# Antibody Fv variants against a flagellar FlbD family protein

The target was a flagellar FlbD family protein from Thermoleophilia.

Target sequence: MITLHKLSGAAFVLNADLIETVESTPDTLITLVDRRRFMVAESVEDVVDAFTRYRRNVMNTPFMSGTMTAAEMAAS

Starting Fv, numbered sequentially along each chain: VH: EVHLQQSGPELVKPGASVKMSCKTSGYGSTSNVIHWMKQSHGKSLEWIGGISLKSGKTTYNQKFKVRATLTVGRSSSTAYMDLRSLTSEDSAVYYCVREVFIRGDSILVWGAGTTVTVSS VL: DIVLTQSPGSLTVSLGQRATISCRASESLRLADLELLHWYQQKPGQSPKLLIYRASNLNFGIPARFNGSGSGTDFALTINPVEADDVATYFCQQSVREPLTFGGGTKLEIK

Folding the sequences together gives this model.
């Protein structure tokens, strides 16, 4: 789930796994796989960033074996 | 960094109109929407409405919809608020506010405010 | 509209003591597992400054002596220890439902 904001500033929660497309029209329009559409205050880049963090958290392993890769250190 | 530059103070008579501006500058992950807030002296804040800098679409607090009009200038970097039929109750500081989205969180960037004084 | 009721209206404390400010909402501010209540500080002649977002998250650059708590309809901002720089008015704000609304404010003063 990701939190997004209507143009009024009011928040709502979206199942990010249902997102099909994110477009600038010129406001940001999210289209779900079931054709439902949402206009949001976030930029396209903000929505992509939120989705990327969502996917990282879903796929993240809760335990590390005591070492980090160079990429992981650079990302922190 | 995002900056909001608001127009200077206004002194007007009851029944008049005022138009104030809010120019946004700077780079960052930010909302397309400028919000407007009213604060009467020594009181809390009220949300007036918001406008998309890109589309010009508006949302309004119903309390203000009759007398407030939000618009966007040609450059999509300046938002305007026109307040009509002013009374002494409209004497306030008016802020423009822009959301900045960082790591999925929203923080607000506030202008310095435009002081409107309605006096006879 | 969601009404936010702050208490007290004003508060006077000694330096180094704890100050607690309450915000009560007329309906739940919960969205899924998020609490959409935010706290602002406003010093005289200045625009508001975000302190706490989503009830308990400290905004960037805000000292750890500020703490937000609560859920549902009952929220609190705690300042411990209070320092001279904390003389200000504090507001809660909800982002669950249009129109966005603010609490009436709590003025903090130092003895």
């Amino acid at each position: 789930m990701i939190t997004l904001h209507k143009l009024s500033g009011a928040a709502f929660v979206l199942n990010a796994d249902l997102i099909e497309t994110v477009e600038s029209t010129p406001d940001t329009l999210i289209t779900l796989v079931d054709r439902r559409r949402f206009m949001v205050a976030e930029s396209v880049e903000d929505v992509v960033d939120a989705f990327t963090r969502y996917r990282r958290n879903v796929m993240n392993t809760p335990f590390m074996s005591g070492t980090m890769t160079a990429a992981e250190m650079a990302a922190s | 960094e995002v900056h909001l530059q608001q127009s200077g103070p206004e002194l007007v008579k009851p029944g008049a109109s005022v138009k104030m501006s809010c120019k946004t500058s700077g780079y960052g992950s930010t909302s397309n929407v400028i919000h407007w807030m009213k604060q009467s002296h020594g009181k809390s804040l009220e949300w007036i409405g918001g406008i998309s800098l890109k589309s010009g679409k508006t949302t309004y607090n119903q309390k203000f919809k009759v007398r407030a009009t939000l618009t966007v200038g040609r450059s999509s970097s300046t938002a305007y608020m026109d307040l009509r039929s002013l009374t002494s109750e409209d004497s306030a500081v008016y802020y423009c506010v822009r959301e900045v989205f960082i790591r999925g969180d929203s923080i607000l960037v506030w202008g310095a405010g435009t002081t409107v004084t309605v006096s006879s | 509209d969601i009404v936010l009721t702050q208490s007290p209206g004003s508060l006077t404390v000694s330096l180094g003591q704890r100050a607690t400010i309450s915000c009560r909402a007329s309906e739940s501010l919960r969205l899924a597992d998020l609490e959409l209540l935010h706290w602002y500080q406003q010093k005289p002649g200045q625009s508001p400054k975000l302190l706490i977002y989503r009830a308990s998250n400290l905004n960037f650059g805000i000292p750890a002596r500020f703490n937000g708590s609560g859920s549902g309809t009952d929220f609190a901002l705690t300042i411990n220890p209070v320092e001279a720089d904390d003389v200000a008015t504090y507001f809660c704000q909800q982002s669950v439902r249009e129109p966005l609304t603010f609490g009436g404010g709590t003025k903090l003063e130092i003895k």

All structures and binding outcomes here were computed, with no experimental affinity measurements behind them.

## Step 1: heavy Lys57Arg + Glu99Gln

Heavy Lys57, in CDR-H2, packed against target Leu7, while heavy Glu99, in CDR-H3, only grazed target His5 and Ala41. As a result of Lys57Arg + Glu99Gln, predicted affinity toward the target rose, and the variant became the running best.

Arg57 kept the Leu7 contact, reached target Met39 and formed a salt bridge with target Asp27. Gln99 stayed at the margin, brushing target His5, Gly9 and Ala41. Arginine can lay its stem against a hydrophobic neighbour while its broad charged tip meets a carboxylate, which may explain the gain. Removing the charge at heavy 99 could also have helped, and neither mutation was tried alone.

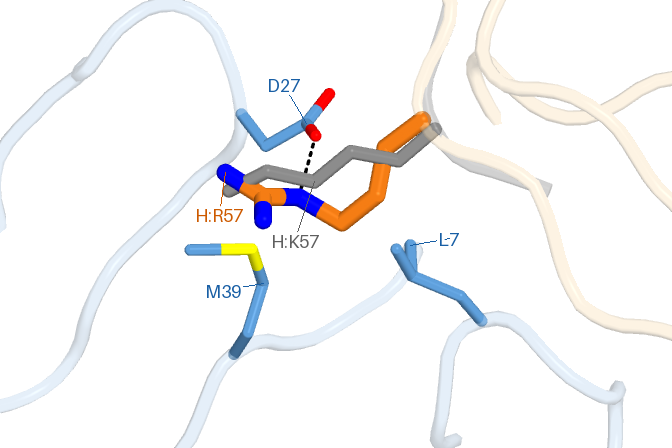
Heavy Lys57Arg beside target Leu7, Asp27 and Met39, with the old side chain in gray, the new one in orange and target residues in blue. Only one of the repeated predictions is pictured each time, with dashes for its possible hydrogen bonds; a bond that most other predictions lack is treated as absent in the text.

## Step 2: heavy Leu108Phe

Heavy Leu108, in CDR-H3, had no lasting contact with the target. Following Leu108Phe, the modelled complex was more stable, and the mutation was carried forward.

Phe108 made no lasting contact either, so the interface offered no direct explanation. The larger ring may have supported the loop through packing within the antibody.

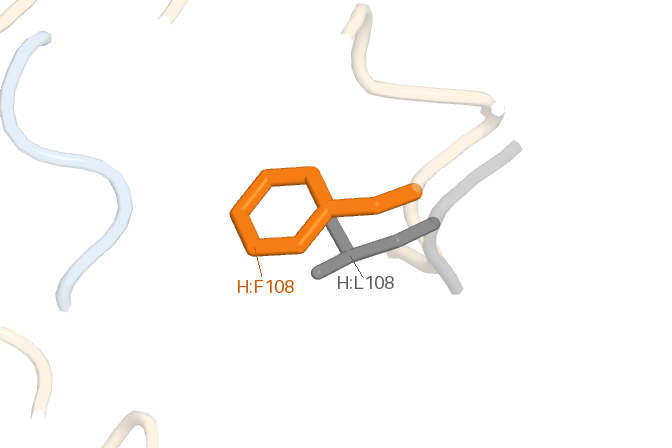
Heavy Leu108Phe, with no target residue near enough to be drawn.

## Step 3: heavy Ser52Lys

Heavy Ser52, in CDR-H2, hydrogen-bonded to target Asp27. The Ser52Lys variant was predicted to bind less strongly than the running best and was dropped.

Lys52 bonded to the backbone of target Ala41 instead of pairing with Asp27. Heavy Val33 gained packing on Ala41, but heavy Ser29 lost its hydrogen bond to target Asp46 and heavy Ser55 came away from target Pro26. Lysine was probably too long for a site where a short hydroxyl side chain already reached the carboxylate.

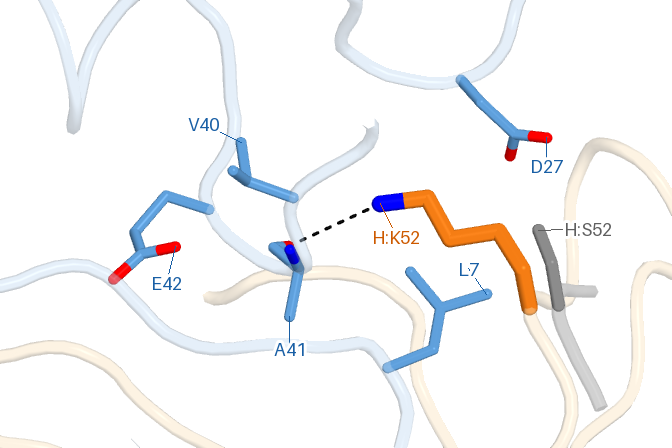
Heavy Ser52Lys with target Leu7, Asp27, Val40, Ala41 and Glu42.

## Step 4: light Glu98Gln + Leu100Ile

Both positions lay in CDR-L3. Light Glu98 packed against target Ser8 and hydrogen-bonded to it, and light Leu100 rested on target Gly9. Glu98Gln + Leu100Ile weakened predicted binding, so neither was kept.

Gln98 retained both the packing and the hydrogen bond, whereas Ile100 only skimmed target Ser8, Gly9 and Ala10. Isoleucine branches closer to the backbone than leucine and may have fitted this loop less closely. A neutral amide is also a weaker hydrogen-bond acceptor than a carboxylate, so either mutation could have been responsible.

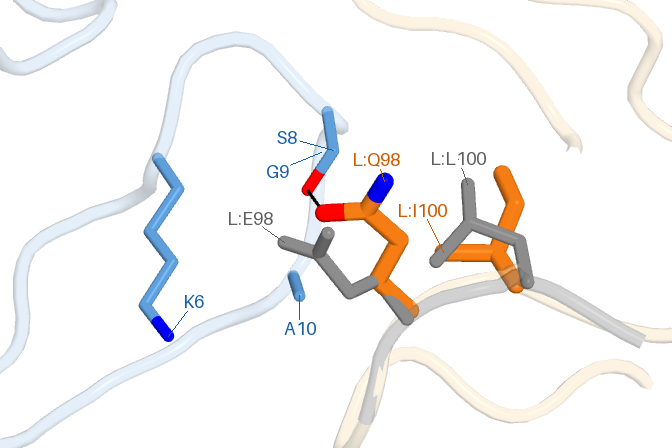
Light Glu98Gln + Leu100Ile with target Lys6, Ser8, Gly9 and Ala10.

## Step 5: heavy Val33Thr + Gln99Arg

Heavy Val33, in CDR-H1, packed against target Leu7, and heavy Gln99 lightly touched target His5, Gly9 and Ala41. Versus the running best, Val33Thr + Gln99Arg was predicted to bind far worse, and it was discarded.

The variant could not be placed reliably on the target, leaving no new contacts to interpret. Threonine would have brought a hydroxyl to a hydrophobic contact, and arginine would have added bulk and charge near His5. Either might have been costly.

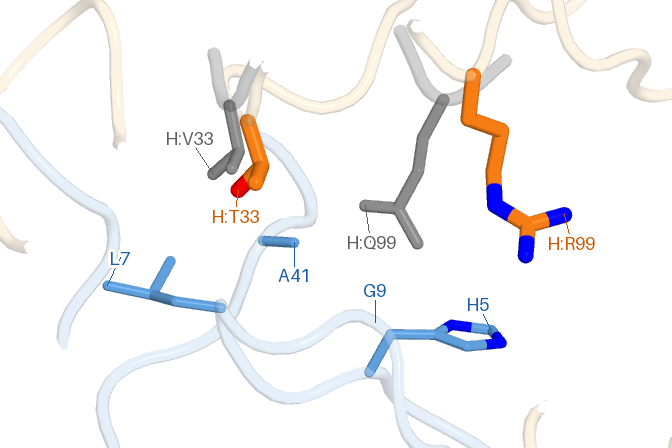
Heavy Val33Thr + Gln99Arg, laid onto the earlier design's pose, with target His5, Leu7, Gly9 and Ala41.

## Step 6: heavy Arg103Lys

In the running best, heavy Arg103 in CDR-H3 made only glancing contact with target Arg53. As a result of Arg103Lys, predicted affinity was essentially neither gained nor lost, and arginine stayed.

Lys103 touched Arg53 just as lightly. Exchanging one long, positive side chain for another probably mattered little at so loose a contact.

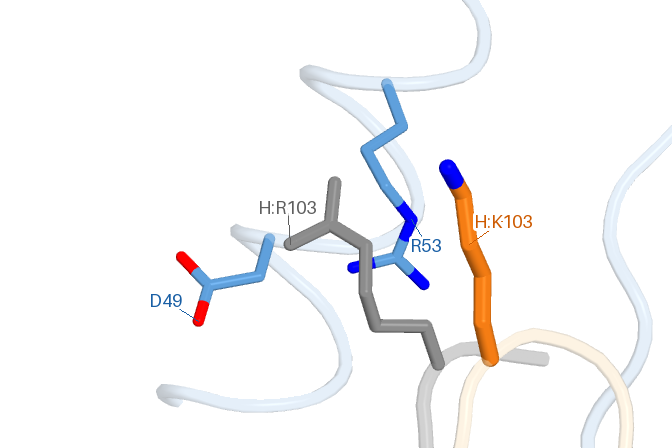
Heavy Arg103Lys with target Asp49 and Arg53.

## Step 7: heavy Arg57Phe + light Leu31Tyr

Heavy Arg57 packed against target Leu7 and held the salt bridge to target Asp27. Light Leu31, in CDR-L1, lay across target Ala11, Phe12 and Val13. Following Arg57Phe + Leu31Tyr, the modelled complex was much less stable, and the running best stood.

No trustworthy binding arrangement emerged. Phenylalanine could not have formed the salt bridge, and tyrosine may have been too large for the strand surface that leucine covered. The two effects could not be separated.

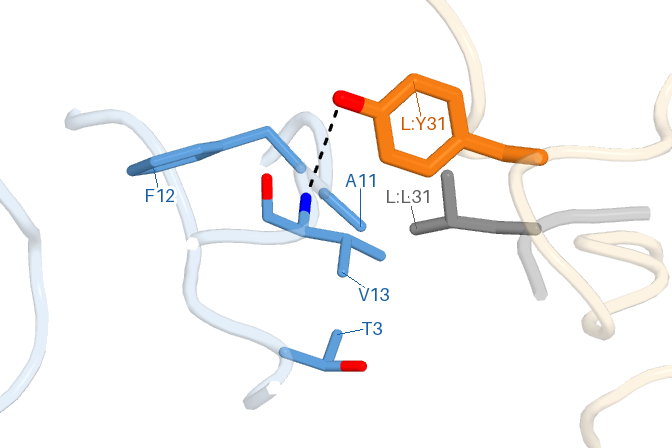
Light Leu31Tyr with target Thr3, Ala11, Phe12 and Val13.

## Step 8: light Glu98His

Light Glu98 lay against target Ser8 and hydrogen-bonded to it. The Glu98His variant appeared, in the prediction, to bind far less strongly than the running best and was set aside.

Its position on the target was too uncertain to assign contacts, but the loss belonged to this mutation alone. A rigid imidazole ring may have been unable to meet Ser8 as the flexible glutamate and glutamine did. Both replacements at light 98 also removed a negative charge, which may have mattered.

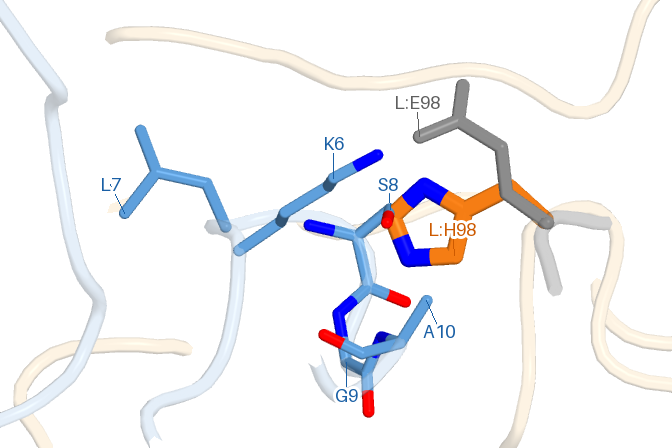
Light Glu98His, laid onto the earlier design's pose, with target Lys6, Leu7, Ser8, Gly9 and Ala10.

## Step 9: heavy Ser29Arg + Val33Leu

In CDR-H1, heavy Ser29 hydrogen-bonded to target Asp46 and heavy Val33 packed against target Leu7. Ser29Arg + Val33Leu weakened computed binding and was not carried forward.

Arg29 packed against target Glu45 and formed salt bridges with target Glu45, Asp46 and Asp49, while Leu33 still touched Leu7. However, heavy His35 lost its packing on target Ser8, and light Leu100 lost its packing on target Gly9. One or both larger side chains may have shifted the antibody off that loop. Exposed salt bridges compete with water and often repay little, so they may not have offset the loss.

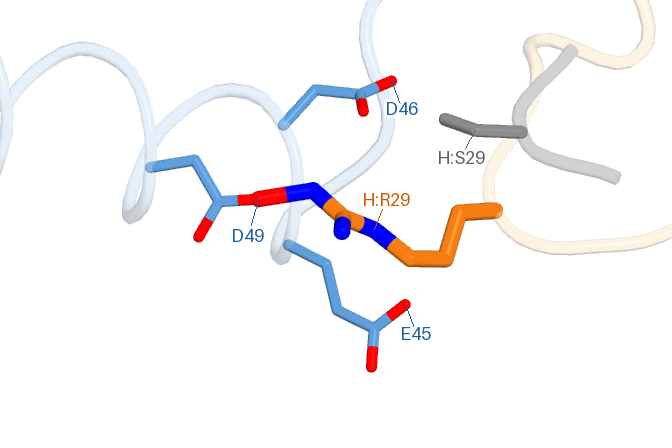
Heavy Ser29Arg with target Glu45, Asp46 and Asp49.

## Step 10: heavy Ser106Lys

Heavy Ser106, in CDR-H3, sat against target His5. Versus the running best, Ser106Lys bound far worse in the model, and serine was retained.

Lys106 still packed against His5 and added a hydrogen bond to the backbone of target Gly9, but heavy Val33 lost contact with target Leu7. The site probably had little room for a long, charged side chain. As in step 9, a new polar interaction came with lost packing on the target's Leu7–Gly9 loop.

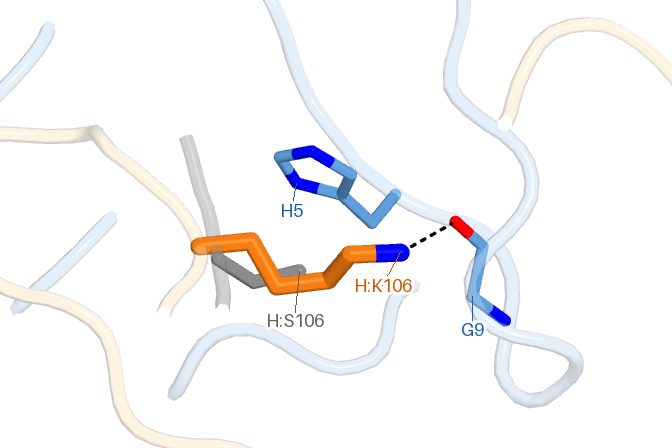
Heavy Ser106Lys with target His5 and Gly9.

## Step 11: heavy Ser29Asn + Phe101Gln

Heavy Ser29 hydrogen-bonded to target Asp46, and heavy Phe101, in CDR-H3, packed against target His5, Ala41, Glu42 and Asp46. As a result of Ser29Asn + Phe101Gln, predicted affinity fell, and the pair was dropped.

Asn29 only brushed Asp46, and Gln101 packed against Glu42 and Asp46 but no longer against His5 or Ala41. Heavy Val33 picked up Ala41, while light Glu98 lost its hydrogen bond to target Ser8. Replacing a hydrophobic ring with a polar amide was a plausible cause, though the mutation at heavy 29 may have contributed.

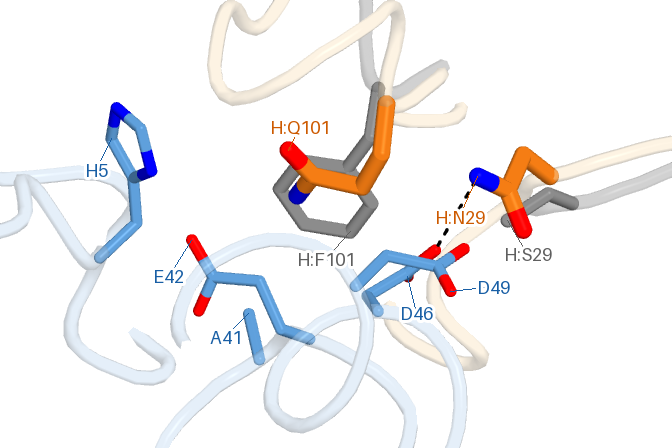
Heavy Ser29Asn + Phe101Gln with target His5, Ala41, Glu42, Asp46 and Asp49.

## Step 12: heavy Phe101Arg

The ring of heavy Phe101 covered target His5, Ala41, Glu42 and Asp46. Following Phe101Arg, the complex was predicted to be far less stable, so phenylalanine stayed.

The model settled on no dependable arrangement of the complex. Despite the acidic target residues nearby, a positive charge did not substitute for the ring. This suggested that the site rewarded nonpolar packing more than charge pairing.

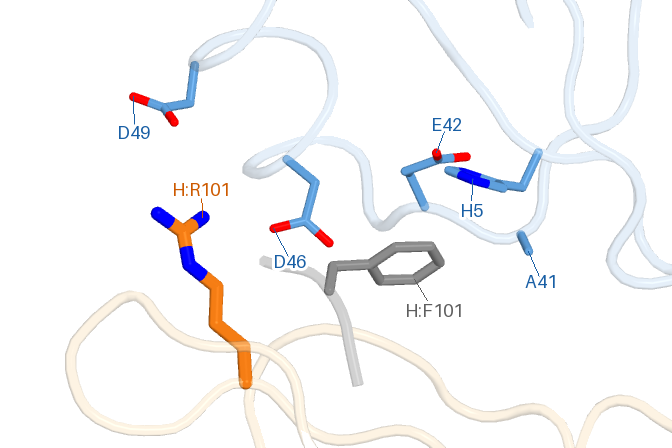
Heavy Phe101Arg, laid onto the earlier design's pose, with target His5, Ala41, Glu42, Asp46 and Asp49.

## Step 13: light Leu34Val

Light Leu34, in CDR-L1, packed against target Thr3. The Leu34Val variant was expected to bind about as strongly as the running best, which was left in place.

The shorter valine had no persistent contact with the target. Since losing the Thr3 contact cost nothing evident, light 34 probably contributed little.

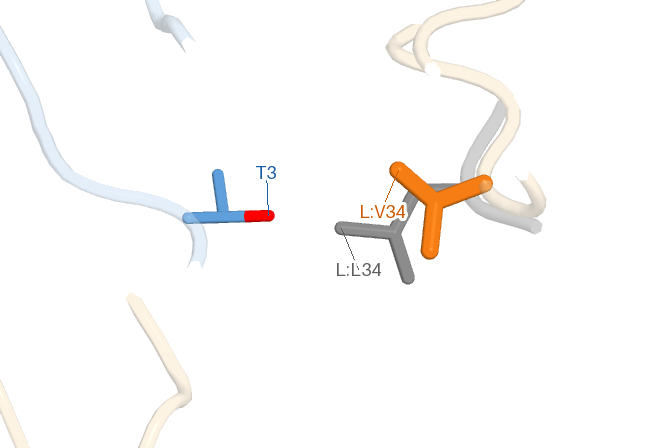
Light Leu34Val with target Thr3.

## Step 14: heavy Ser29Thr + Phe101Ile

Heavy Ser29 bonded to target Asp46, and heavy Phe101 lay against target His5, Ala41, Glu42 and Asp46. Ser29Thr + Phe101Ile left predicted binding roughly unchanged and was not adopted.

Thr29 made no stable target contact, and Ile101 packed only against Glu42 and Asp46. Those were the residues Gln101 had touched in step 11, so the contacts at heavy 101 did not explain the different outcomes. Isoleucine's hydrophobic character may have made the difference, although the accompanying mutations also differed. The hydrogen bond from heavy 29 appeared dispensable in this combination.

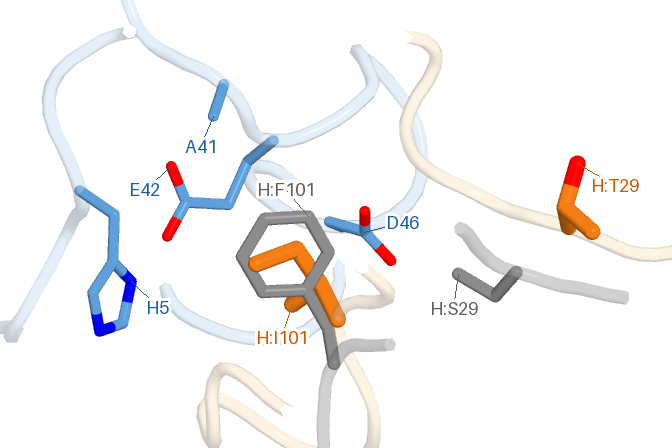
Heavy Ser29Thr + Phe101Ile with target His5, Ala41, Glu42 and Asp46.

## Step 15: light Leu36Phe

Light Leu36, in CDR-L1, only just reached target Ala11. Versus the running best, Leu36Phe was predicted to bind better, and it was kept.

Phe36 packed against target Thr3 and Ala11. Light Ala32 gained contact with target Val13, while light Leu34 gave up Thr3. The ring probably filled space over the target's strands that leucine had left open.

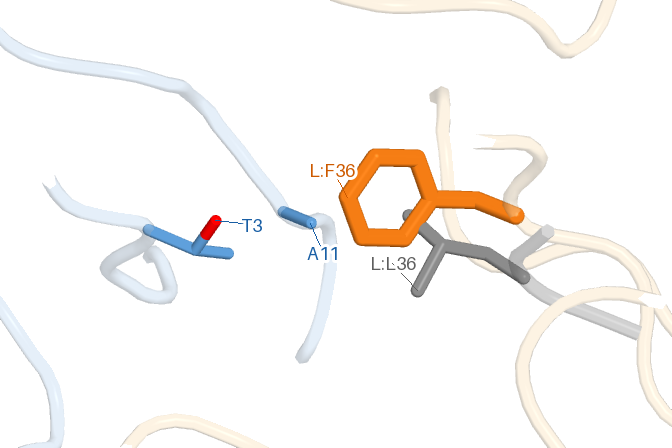
Light Leu36Phe with target Thr3 and Ala11.

## Overall best design

The best design carried heavy Lys57Arg + Glu99Gln + Leu108Phe and light Leu36Phe. It was predicted to bind far better than the starting Fv, with moderate confidence in the modelled interface.

Final Fv: VH: EVHLQQSGPELVKPGASVKMSCKTSGYGSTSNVIHWMKQSHGKSLEWIGGISLKSGRTTYNQKFKVRATLTVGRSSSTAYMDLRSLTSEDSAVYYCVRQVFIRGDSIFVWGAGTTVTVSS VL: DIVLTQSPGSLTVSLGQRATISCRASESLRLADLEFLHWYQQKPGQSPKLLIYRASNLNFGIPARFNGSGSGTDFALTINPVEADDVATYFCQQSVREPLTFGGGTKLEIK

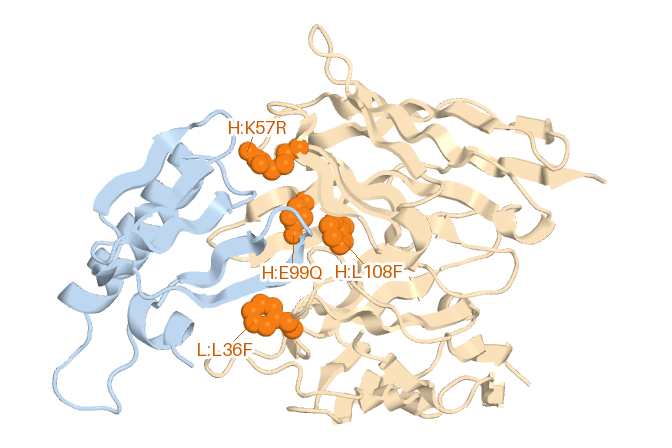
The whole final complex, with the target in pale blue, the binder in pale orange and side chains that differ from the start as orange spheres.

## What the target wanted from a binder

The predictions favored close packing around the target's Leu7–Gly9 loop. Heavy Val33, Arg57 and Thr59 covered Leu7; heavy His35, Trp47 and Thr59 and light Glu98 met Ser8; and light Leu100 lay on Gly9 and Ala10. Every variant that altered heavy 33, light 98 or light 100 did worse, though only Glu98His was isolated.

At target Asp27, the favored partners were short hydroxyl side chains at heavy 52 and 55 and arginine at heavy 57, whose benefit was seen only together with heavy Gln99. Target His5 suited a small residue at heavy 106. The patch around target Ala41 and Glu42 suited a hydrophobic residue at heavy 101, with isoleucine tolerated alongside heavy Thr29.

On the target's strands, the models favored phenylalanine at light 36 over Thr3 and Ala11, next to light Leu31 and Ala32 on Val13 and a backbone hydrogen bond from light Ser95 to Ala11. Phenylalanine at heavy 108 helped without a lasting target contact, while heavy 103 and light 34 tolerated conservative substitutions.

The predictions argued most clearly against long, positive side chains at heavy 52, 101 and 106, and against histidine at light 98. New salt bridges or hydrogen bonds were not favored when they came at the expense of existing packing.